# Antibody mutations at the surface of FDXACB1

The target is human ferredoxin-fold anticodon-binding domain-containing protein 1 (FDXACB1). The site in question comprises a lysine-bearing loop, the helix that follows it and neighbouring strands. The binder is an antibody Fv.

Target sequence: LYPPCYVHDVSFWIDQKKGFDELEFHTVARAVSQDTIISIQFLSRFQHPKTQQVSLCYRLTYQTCDKALTQQQVASMQSQFRKEIQQHLYVIPR

Starting design: VH: QVQLVQSGAEVKKPGATVKISCKVSGYTFADYYMHWVQQAPGKGLEWMGRVDPEDGETKYDPKFQGRVTITADTSTDTAYMELSSLRSEDTAVYYCARDYYPDIGYYRYFDYWGQGTLVTVSS VL: DIVMTQSPDSLAVSLGERATINCKSSQSVLKHPDNKNYLAWYQQKPGQPPKLLIYYASTRESGVPDRFSGSGSGTDFTLTISSLQAEDVAVYYCQQYYEHPTFGQGTKLEQL

The two are predicted to dock like this:
Amino acid sequence: LYPPCYVHDVSFWIDQKKGFDELEFHTVARAVSQDTIISIQFLSRFQHPKTQQVSLCYRLTYQTCDKALTQQQVASMQSQFRKEIQQHLYVIPR
Amino acid sequence: QVQLVQSGAEVKKPGATVKISCKVSGYTFADYYMHWVQQAPGKGLEWMGRVDPEDGETKYDPKFQGRVTITADTSTDTAYMELSSLRSEDTAVYYCARDYYPDIGYYRYFDYWGQGTLVTVSS
Amino acid sequence: DIVMTQSPDSLAVSLGERATINCKSSQSVLKHPDNKNYLAWYQQKPGQPPKLLIYYASTRESGVPDRFSGSGSGTDFTLTISSLQAEDVAVYYCQQYYEHPTFGQGTKLEQL
Repeated sequence: LYPPCYVHDVSFWIDQKKGFDELEFHTVARAVSQDTIISIQFLSRFQHPKTQQVSLCYRLTYQTCDKALTQQQVASMQSQFRKEIQQHLYVIPR
Repeated sequence: QVQLVQSGAEVKKPGATVKISCKVSGYTFADYYMHWVQQAPGKGLEWMGRVDPEDGETKYDPKFQGRVTITADTSTDTAYMELSSLRSEDTAVYYCARDYYPDIGYYRYFDYWGQGTLVTVSS
Repeated sequence: DIVMTQSPDSLAVSLGERATINCKSSQSVLKHPDNKNYLAWYQQKPGQPPKLLIYYASTRESGVPDRFSGSGSGTDFTLTISSLQAEDVAVYYCQQYYEHPTFGQGTKLEQL
């Protein structure tokens, strides 16, 4: 059989003036997960019809080749990632 | 009407410092980044860096990092670019340029430009 | 750095004829969140600053005549002037804004 795979989505409001640095987003994901995130997939863009604010949604897939991850470990990484993007990318997690 | 008006031409010796101003009108200065672009004779356009006038945050092209300082003064609606340790190859026209921010772009294109400031560096 | 290469370096075109300027980027400038090519075109006449013509590879800036059009995707882009006017004599630059901005070396368009 194969190691368990965990999928978590992250969505956030961007700062349109500062812009969204997708390269840094990937860099933060790699650092927080120590390369456990094997896939980062853009899912959607939403523009709020009243405020014109823009949010983005990405799907993160956590897996390793040689160790089983636990749900608790992945939840911790996801929580840390949400904090780090807010601090470094001018985003507000939803 | 949006206008970007730059300070006049300068003649400098090698090793000197130049500081060019760019005064804006016709829009809210703090709402847009201000960029600086170099155009040397017979060469194309090179991006030098930018400042966010709202909070003073800067980014610089590595080619100019360490020699360029870009600032903004919202009380006078004026941006500045200072280039130190001038060399003969810094002889160029320098432009300020306002970006326009698209809905999700991090880096930008430039919708309004100043008239340019010629800096001549000669011994 | 993304290197932008234009071709030709110069060209001469008769009034009323089509002018075609090519721009190639060293890597794709197509960005996933909005599926747009982060490429702009500028016109620069002697003694003047650049003037924005095209952004997102194919969208004309307000006030730009419809004889100017942009096309292409990924790494290969084209600026086309469908019927050259005398006032179109200028140097044209492409610029990517996928990452920190870089410009092509310029293409000088002359009247034949």

Every structure and binding outcome here is a prediction, with no laboratory measurement behind it. Residues are numbered sequentially along each chain, not by an antibody scheme. Each step mutates the best design so far, called the reference. The first reference is the starting design, which cannot be placed reliably on the target.

1. Does heavy-chain D52E/D103Q favour binding or disfavour it? It is predicted to disfavour it, so the reference stays. One mutation lengthens an acidic side chain in CDR-H2, and the other removes a negative charge from CDR-H3. Neither design has a dependable pose, so contacts cannot explain the loss, and neither mutation can be singled out.

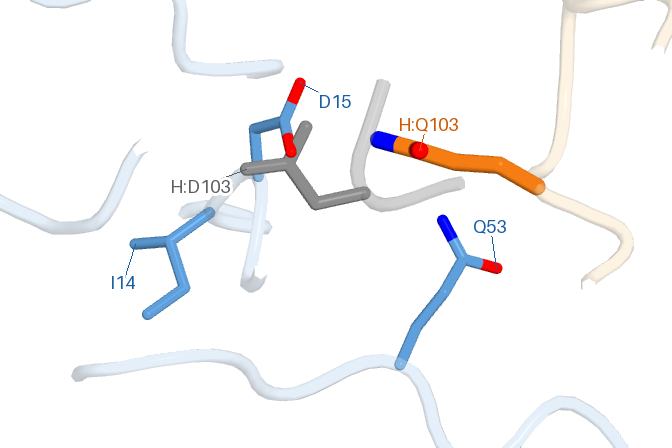
Heavy-chain D103Q is shown with the old binder laid onto the new pose, the old side chain in gray, the new one in orange and target Ile14, Asp15 and Gln53 in blue. Here and below, any dashes link polar atoms that lie close in one sampled model; the description keeps to bonds found in a majority of the models.

2. What does heavy-chain E54Y do to binding? It impairs predicted binding and is dropped. A CDR-H2 carboxylate gives way to a large, neutral ring. The lost charge may matter, but the antibody's placement is uncertain both before and after.

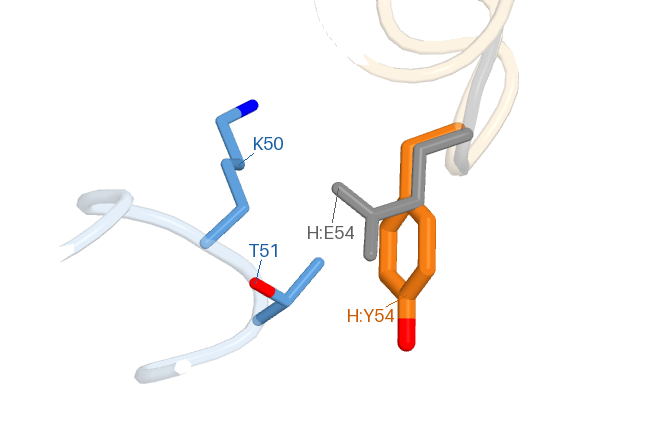
Heavy-chain E54Y appears near target Lys50 and Thr51, with the old binder laid onto the new pose.

3. Does heavy-chain G105S/Y107W leave binding unchanged? No, computed binding goes up, and this variant becomes the reference. The antibody now takes a defined pose, though the mutated CDR-H3 residues contribute little contact: Ser105 only grazes target Gly19 and Phe20, and the larger ring of heavy-chain Trp107 has no consistent partner. Together they may steady the loop, since serine is less flexible than glycine and tryptophan offers more surface for internal packing.

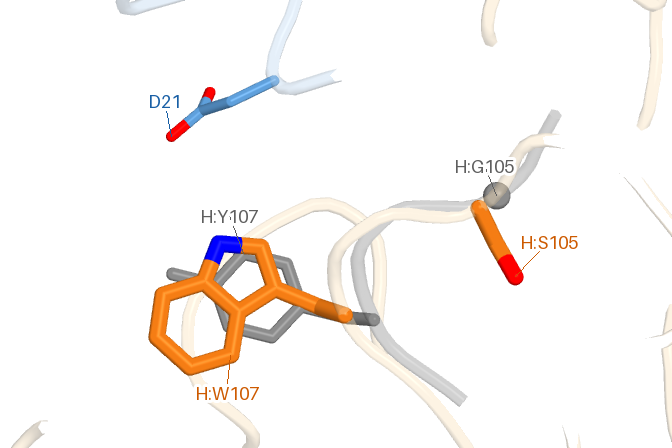
Heavy-chain G105S/Y107W is shown with target Asp21.

4. Would the heavy-chain D55S variant be preferred over the reference for engaging the target? No, the reference is predicted to bind far better. Its Asp55, in CDR-H2, forms a salt bridge with target Lys18. Serine cannot supply that charge, and the variant has no reliable pose, which suggests that the pairing helps anchor the antibody.

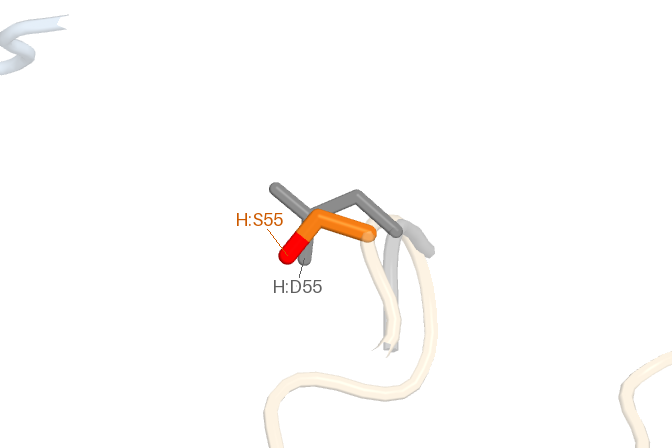
Heavy-chain D55S is shown with the old binder laid onto the new pose and no target residue near enough to draw.

5. Does heavy-chain I104L/S105G favour binding or disfavour it? It disfavours it in the model, and both mutations are discarded. In the reference, CDR-H3 Ile104 rests against target Ile14 and Val54 and shares a backbone hydrogen bond with target Phe20. With leucine there, and glycine back in place of the lightly touching serine, the pose becomes uncertain. Altered branching, a looser loop or both could be responsible.

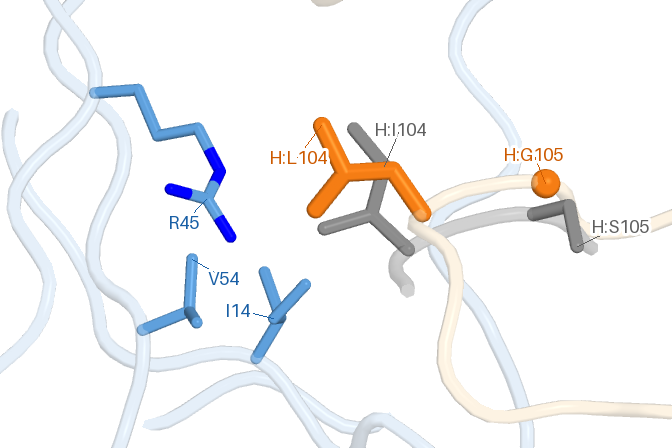
Heavy-chain I104L/S105G is shown with target Ile14, Arg45 and Val54.

6. How does heavy-chain W107M affect binding? It greatly impairs predicted binding, so the tryptophan stays. This CDR-H3 residue has no lasting target contact in the reference, yet the pose is no longer dependable with methionine. Direct contacts do not explain this; perhaps the broad, rigid ring supports the loop in a way a slender chain cannot.

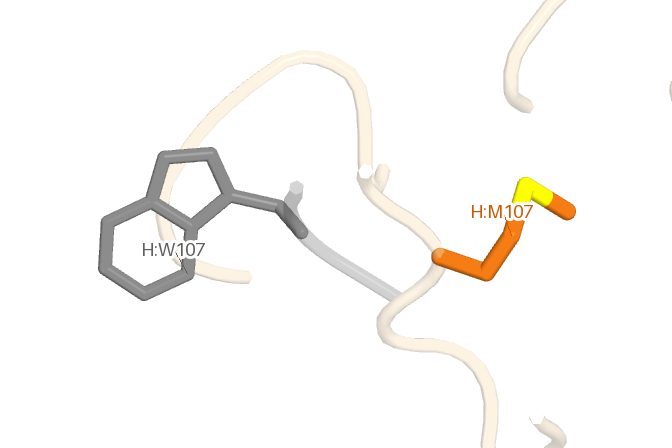
Heavy-chain W107M is shown with the old binder laid onto the new pose and no target residue within drawing range.

7. Does heavy-chain Y106M leave binding unchanged? No, computed binding falls sharply, and the reference stands. Its Tyr106, in CDR-H3, lies along target Gly19, Phe20 and Asp21, whereas the variant cannot be placed with confidence. Methionine may be a poor match for a stretch offering backbone polar groups and a carboxylate.

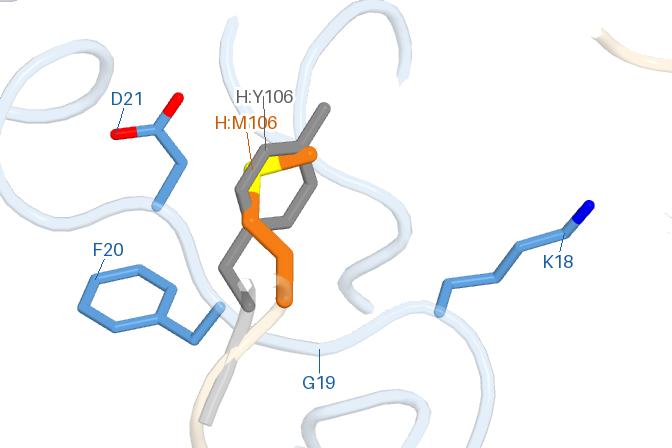
Heavy-chain Y106M is shown beside target Lys18, Gly19, Phe20 and Asp21.

8. Would the light-chain K31Y variant be preferred over the reference? Yes, it is predicted to bind far better and becomes the new reference. The CDR-L1 lysine has no steady partner, but tyrosine hydrogen-bonds to the backbone of target Phe20 and presses against Phe20 and Glu22. A ring tipped with a hydroxyl seems to suit this partly hydrophobic, partly polar patch. Elsewhere, heavy-chain Tyr106 gains a backbone hydrogen bond with target Phe20 and contact with target Tyr90, and heavy-chain Trp107 hydrogen-bonds to target Asp21. Heavy-chain Tyr33 and Arg108 lose their respective contacts with target Lys18 and Gln16.

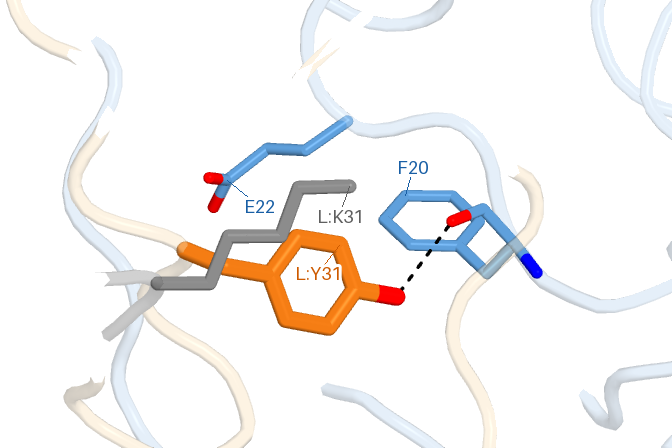
Light-chain K31Y is shown with target Phe20 and Glu22.

9. Does light-chain E99V favour binding or disfavour it? It strongly disfavours modelled binding and is not kept. Both glutamate and valine at this CDR-L3 position lean on target Leu23, and heavy-chain Tyr33 and Tyr101 even gain contacts with target Lys18 and Gln16. The contacts leave the loss unexplained, though valine's branching near the backbone might strain the loop.

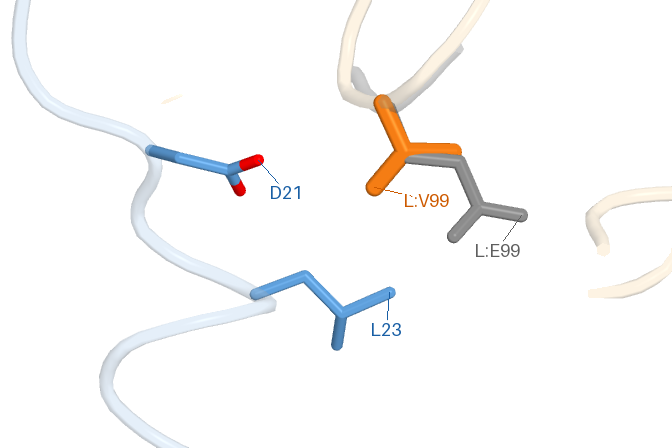
Light-chain E99V is shown with target Asp21 and Leu23.

10. What does heavy-chain D31E/light-chain H32V do to binding? It severely impairs predicted binding, so the reference remains. The CDR-H1 acid only brushes target Lys17 at either length. In CDR-L1, His32 hydrogen-bonds to target Glu22 through both backbone and side chain and sits against target Glu22 and Phe42; valine keeps only the Phe42 contact. Heavy-chain Tyr106 also loses its bond to target Phe20 and its contact with Tyr90, and heavy-chain Ile104 leaves target Arg45, while new contacts form at target Gln16 and Lys18. Losing histidine is the likelier cause, although it is not tested alone.

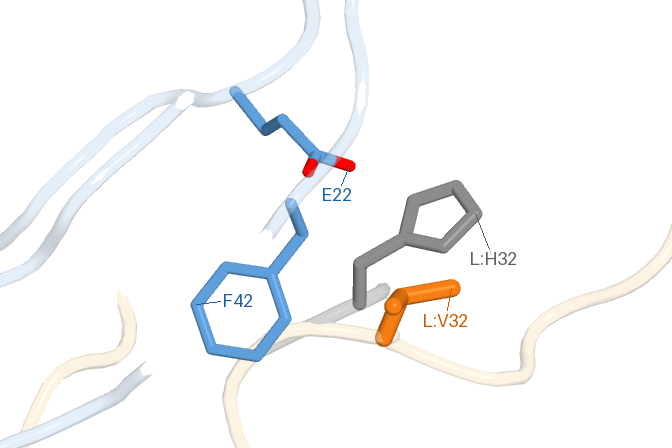
Light-chain H32V is shown with target Glu22 and Phe42.

11. Does heavy-chain A30D/light-chain E99G leave binding unchanged? No, predicted binding goes up, and both mutations enter the reference. CDR-H1 Asp30, like the alanine before it, hardly reaches target Lys17, while CDR-L3 Gly99 retains only a faint contact with target Leu23. No new contact accounts for the gain. Added negative charge near the lysine, a more accommodating light-chain loop or both may help.

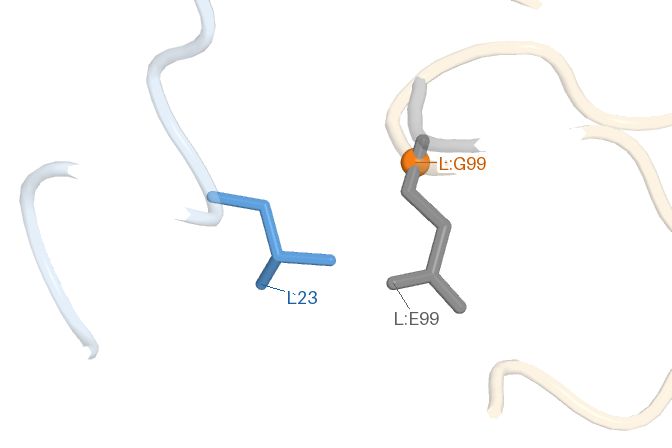
Light-chain E99G is shown with target Leu23.

12. Would the heavy-chain Y106Q variant be preferred over the reference? No, the two are expected to bind about equally, and tyrosine stays. Glutamine keeps the backbone bond with target Phe20 and the contacts with Gly19 and Asp21, trading packing against target Phe20 and Tyr90 for a hydrogen bond to the Gly19 backbone. Heavy-chain Arg108 loses its bond to target Lys17, while contacts appear at target Gln16, Lys18 and Leu23. Hydrogen bonding may let glutamine serve where methionine does not, although step 7 uses a different reference.

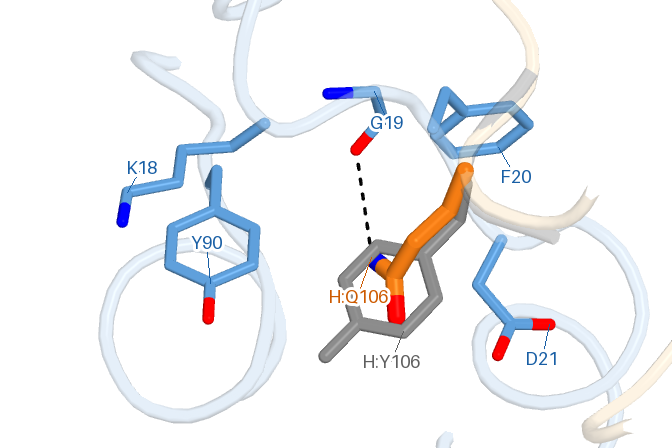
Heavy-chain Y106Q is shown with target Lys18, Gly19, Phe20, Asp21 and Tyr90.

13. Does heavy-chain I104H/R108W favour binding or disfavour it? The prediction disfavours it, and this CDR-H3 pair is dropped. Histidine preserves the backbone bond with target Phe20 but loses isoleucine's packing against target Ile14, Arg45 and Leu56. Tryptophan gives up arginine's bond to the target Lys17 backbone and finds no stable partner. The salt bridge from heavy-chain Asp103 to target Arg45 also goes, as does the packing of light-chain Tyr31 against target Phe20. New contacts at target Lys17 and Leu23 apparently fail to compensate, and either mutation could be responsible.

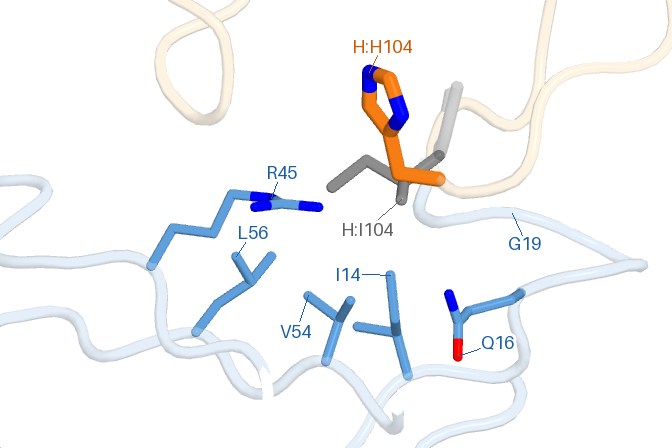
Heavy-chain I104H is shown among target Ile14, Gln16, Gly19, Arg45, Val54 and Leu56.

14. What does light-chain Y98F do to binding? It leaves computed binding about the same, so the reference is retained. Removing this CDR-L3 hydroxyl costs a hydrogen bond to target Glu22, but the ring still rests on target Glu22 and Leu23, and heavy-chain Tyr101 gains contact with target Gln16. The ring appears to matter more than its hydroxyl.

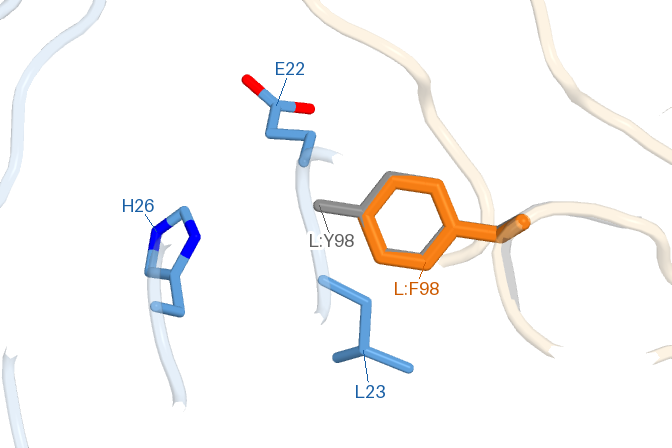
Light-chain Y98F is shown with target Glu22, Leu23 and His26.

The best design is the step 11 variant, carrying heavy-chain A30D/G105S/Y107W and light-chain K31Y/E99G. It has a confidently modelled interface and is predicted to bind far better than the start.

Final design: VH: QVQLVQSGAEVKKPGATVKISCKVSGYTFDDYYMHWVQQAPGKGLEWMGRVDPEDGETKYDPKFQGRVTITADTSTDTAYMELSSLRSEDTAVYYCARDYYPDISYWRYFDYWGQGTLVTVSS VL: DIVMTQSPDSLAVSLGERATINCKSSQSVLYHPDNKNYLAWYQQKPGQPPKLLIYYASTRESGVPDRFSGSGSGTDFTLTISSLQAEDVAVYYCQQYYGHPTFGQGTKLEQL

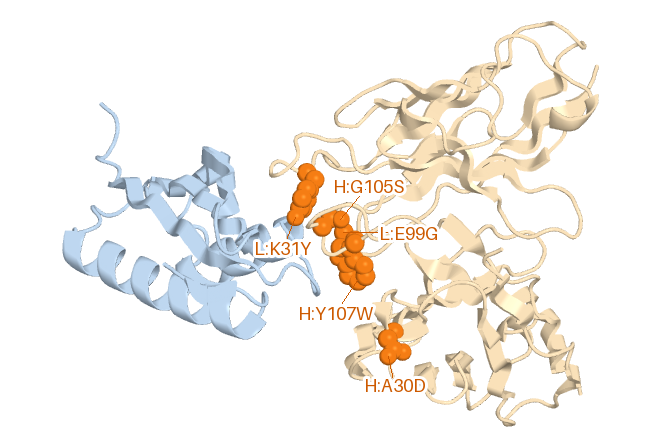
The whole final complex is shown with the target in pale blue, the binder in pale orange and the side chains that differ from the start as orange spheres.

What does this target want from a binder? The predictions favour heavy-chain acids facing its basic residues: Asp52, Glu54, Asp55 and Glu57 surround target Lys17 and Lys18, and heavy-chain Asp103 pairs with target Arg45. In CDR-H3 they favour isoleucine at 104 against the strands, tyrosine or glutamine at 106, and tryptophan at 107 alongside serine at 105. The backbones of heavy-chain positions 104 and 106 both hydrogen-bond to target Phe20.

On the light chain, they favour Tyr31 reaching that same target backbone, His32 bonding to target Glu22, Pro33 against target Phe42 and Leu56, and an aromatic ring at 98. Light-chain Gly99 is favoured in company with heavy-chain Asp30.

They argue against heavy-chain tyrosine at 54 or serine at 55 in place of the acids, methionine at heavy-chain 106 or 107, and valine at light-chain 99. Replacing heavy-chain Ile104 or light-chain His32 also looks unfavourable, though that evidence comes only from paired mutations.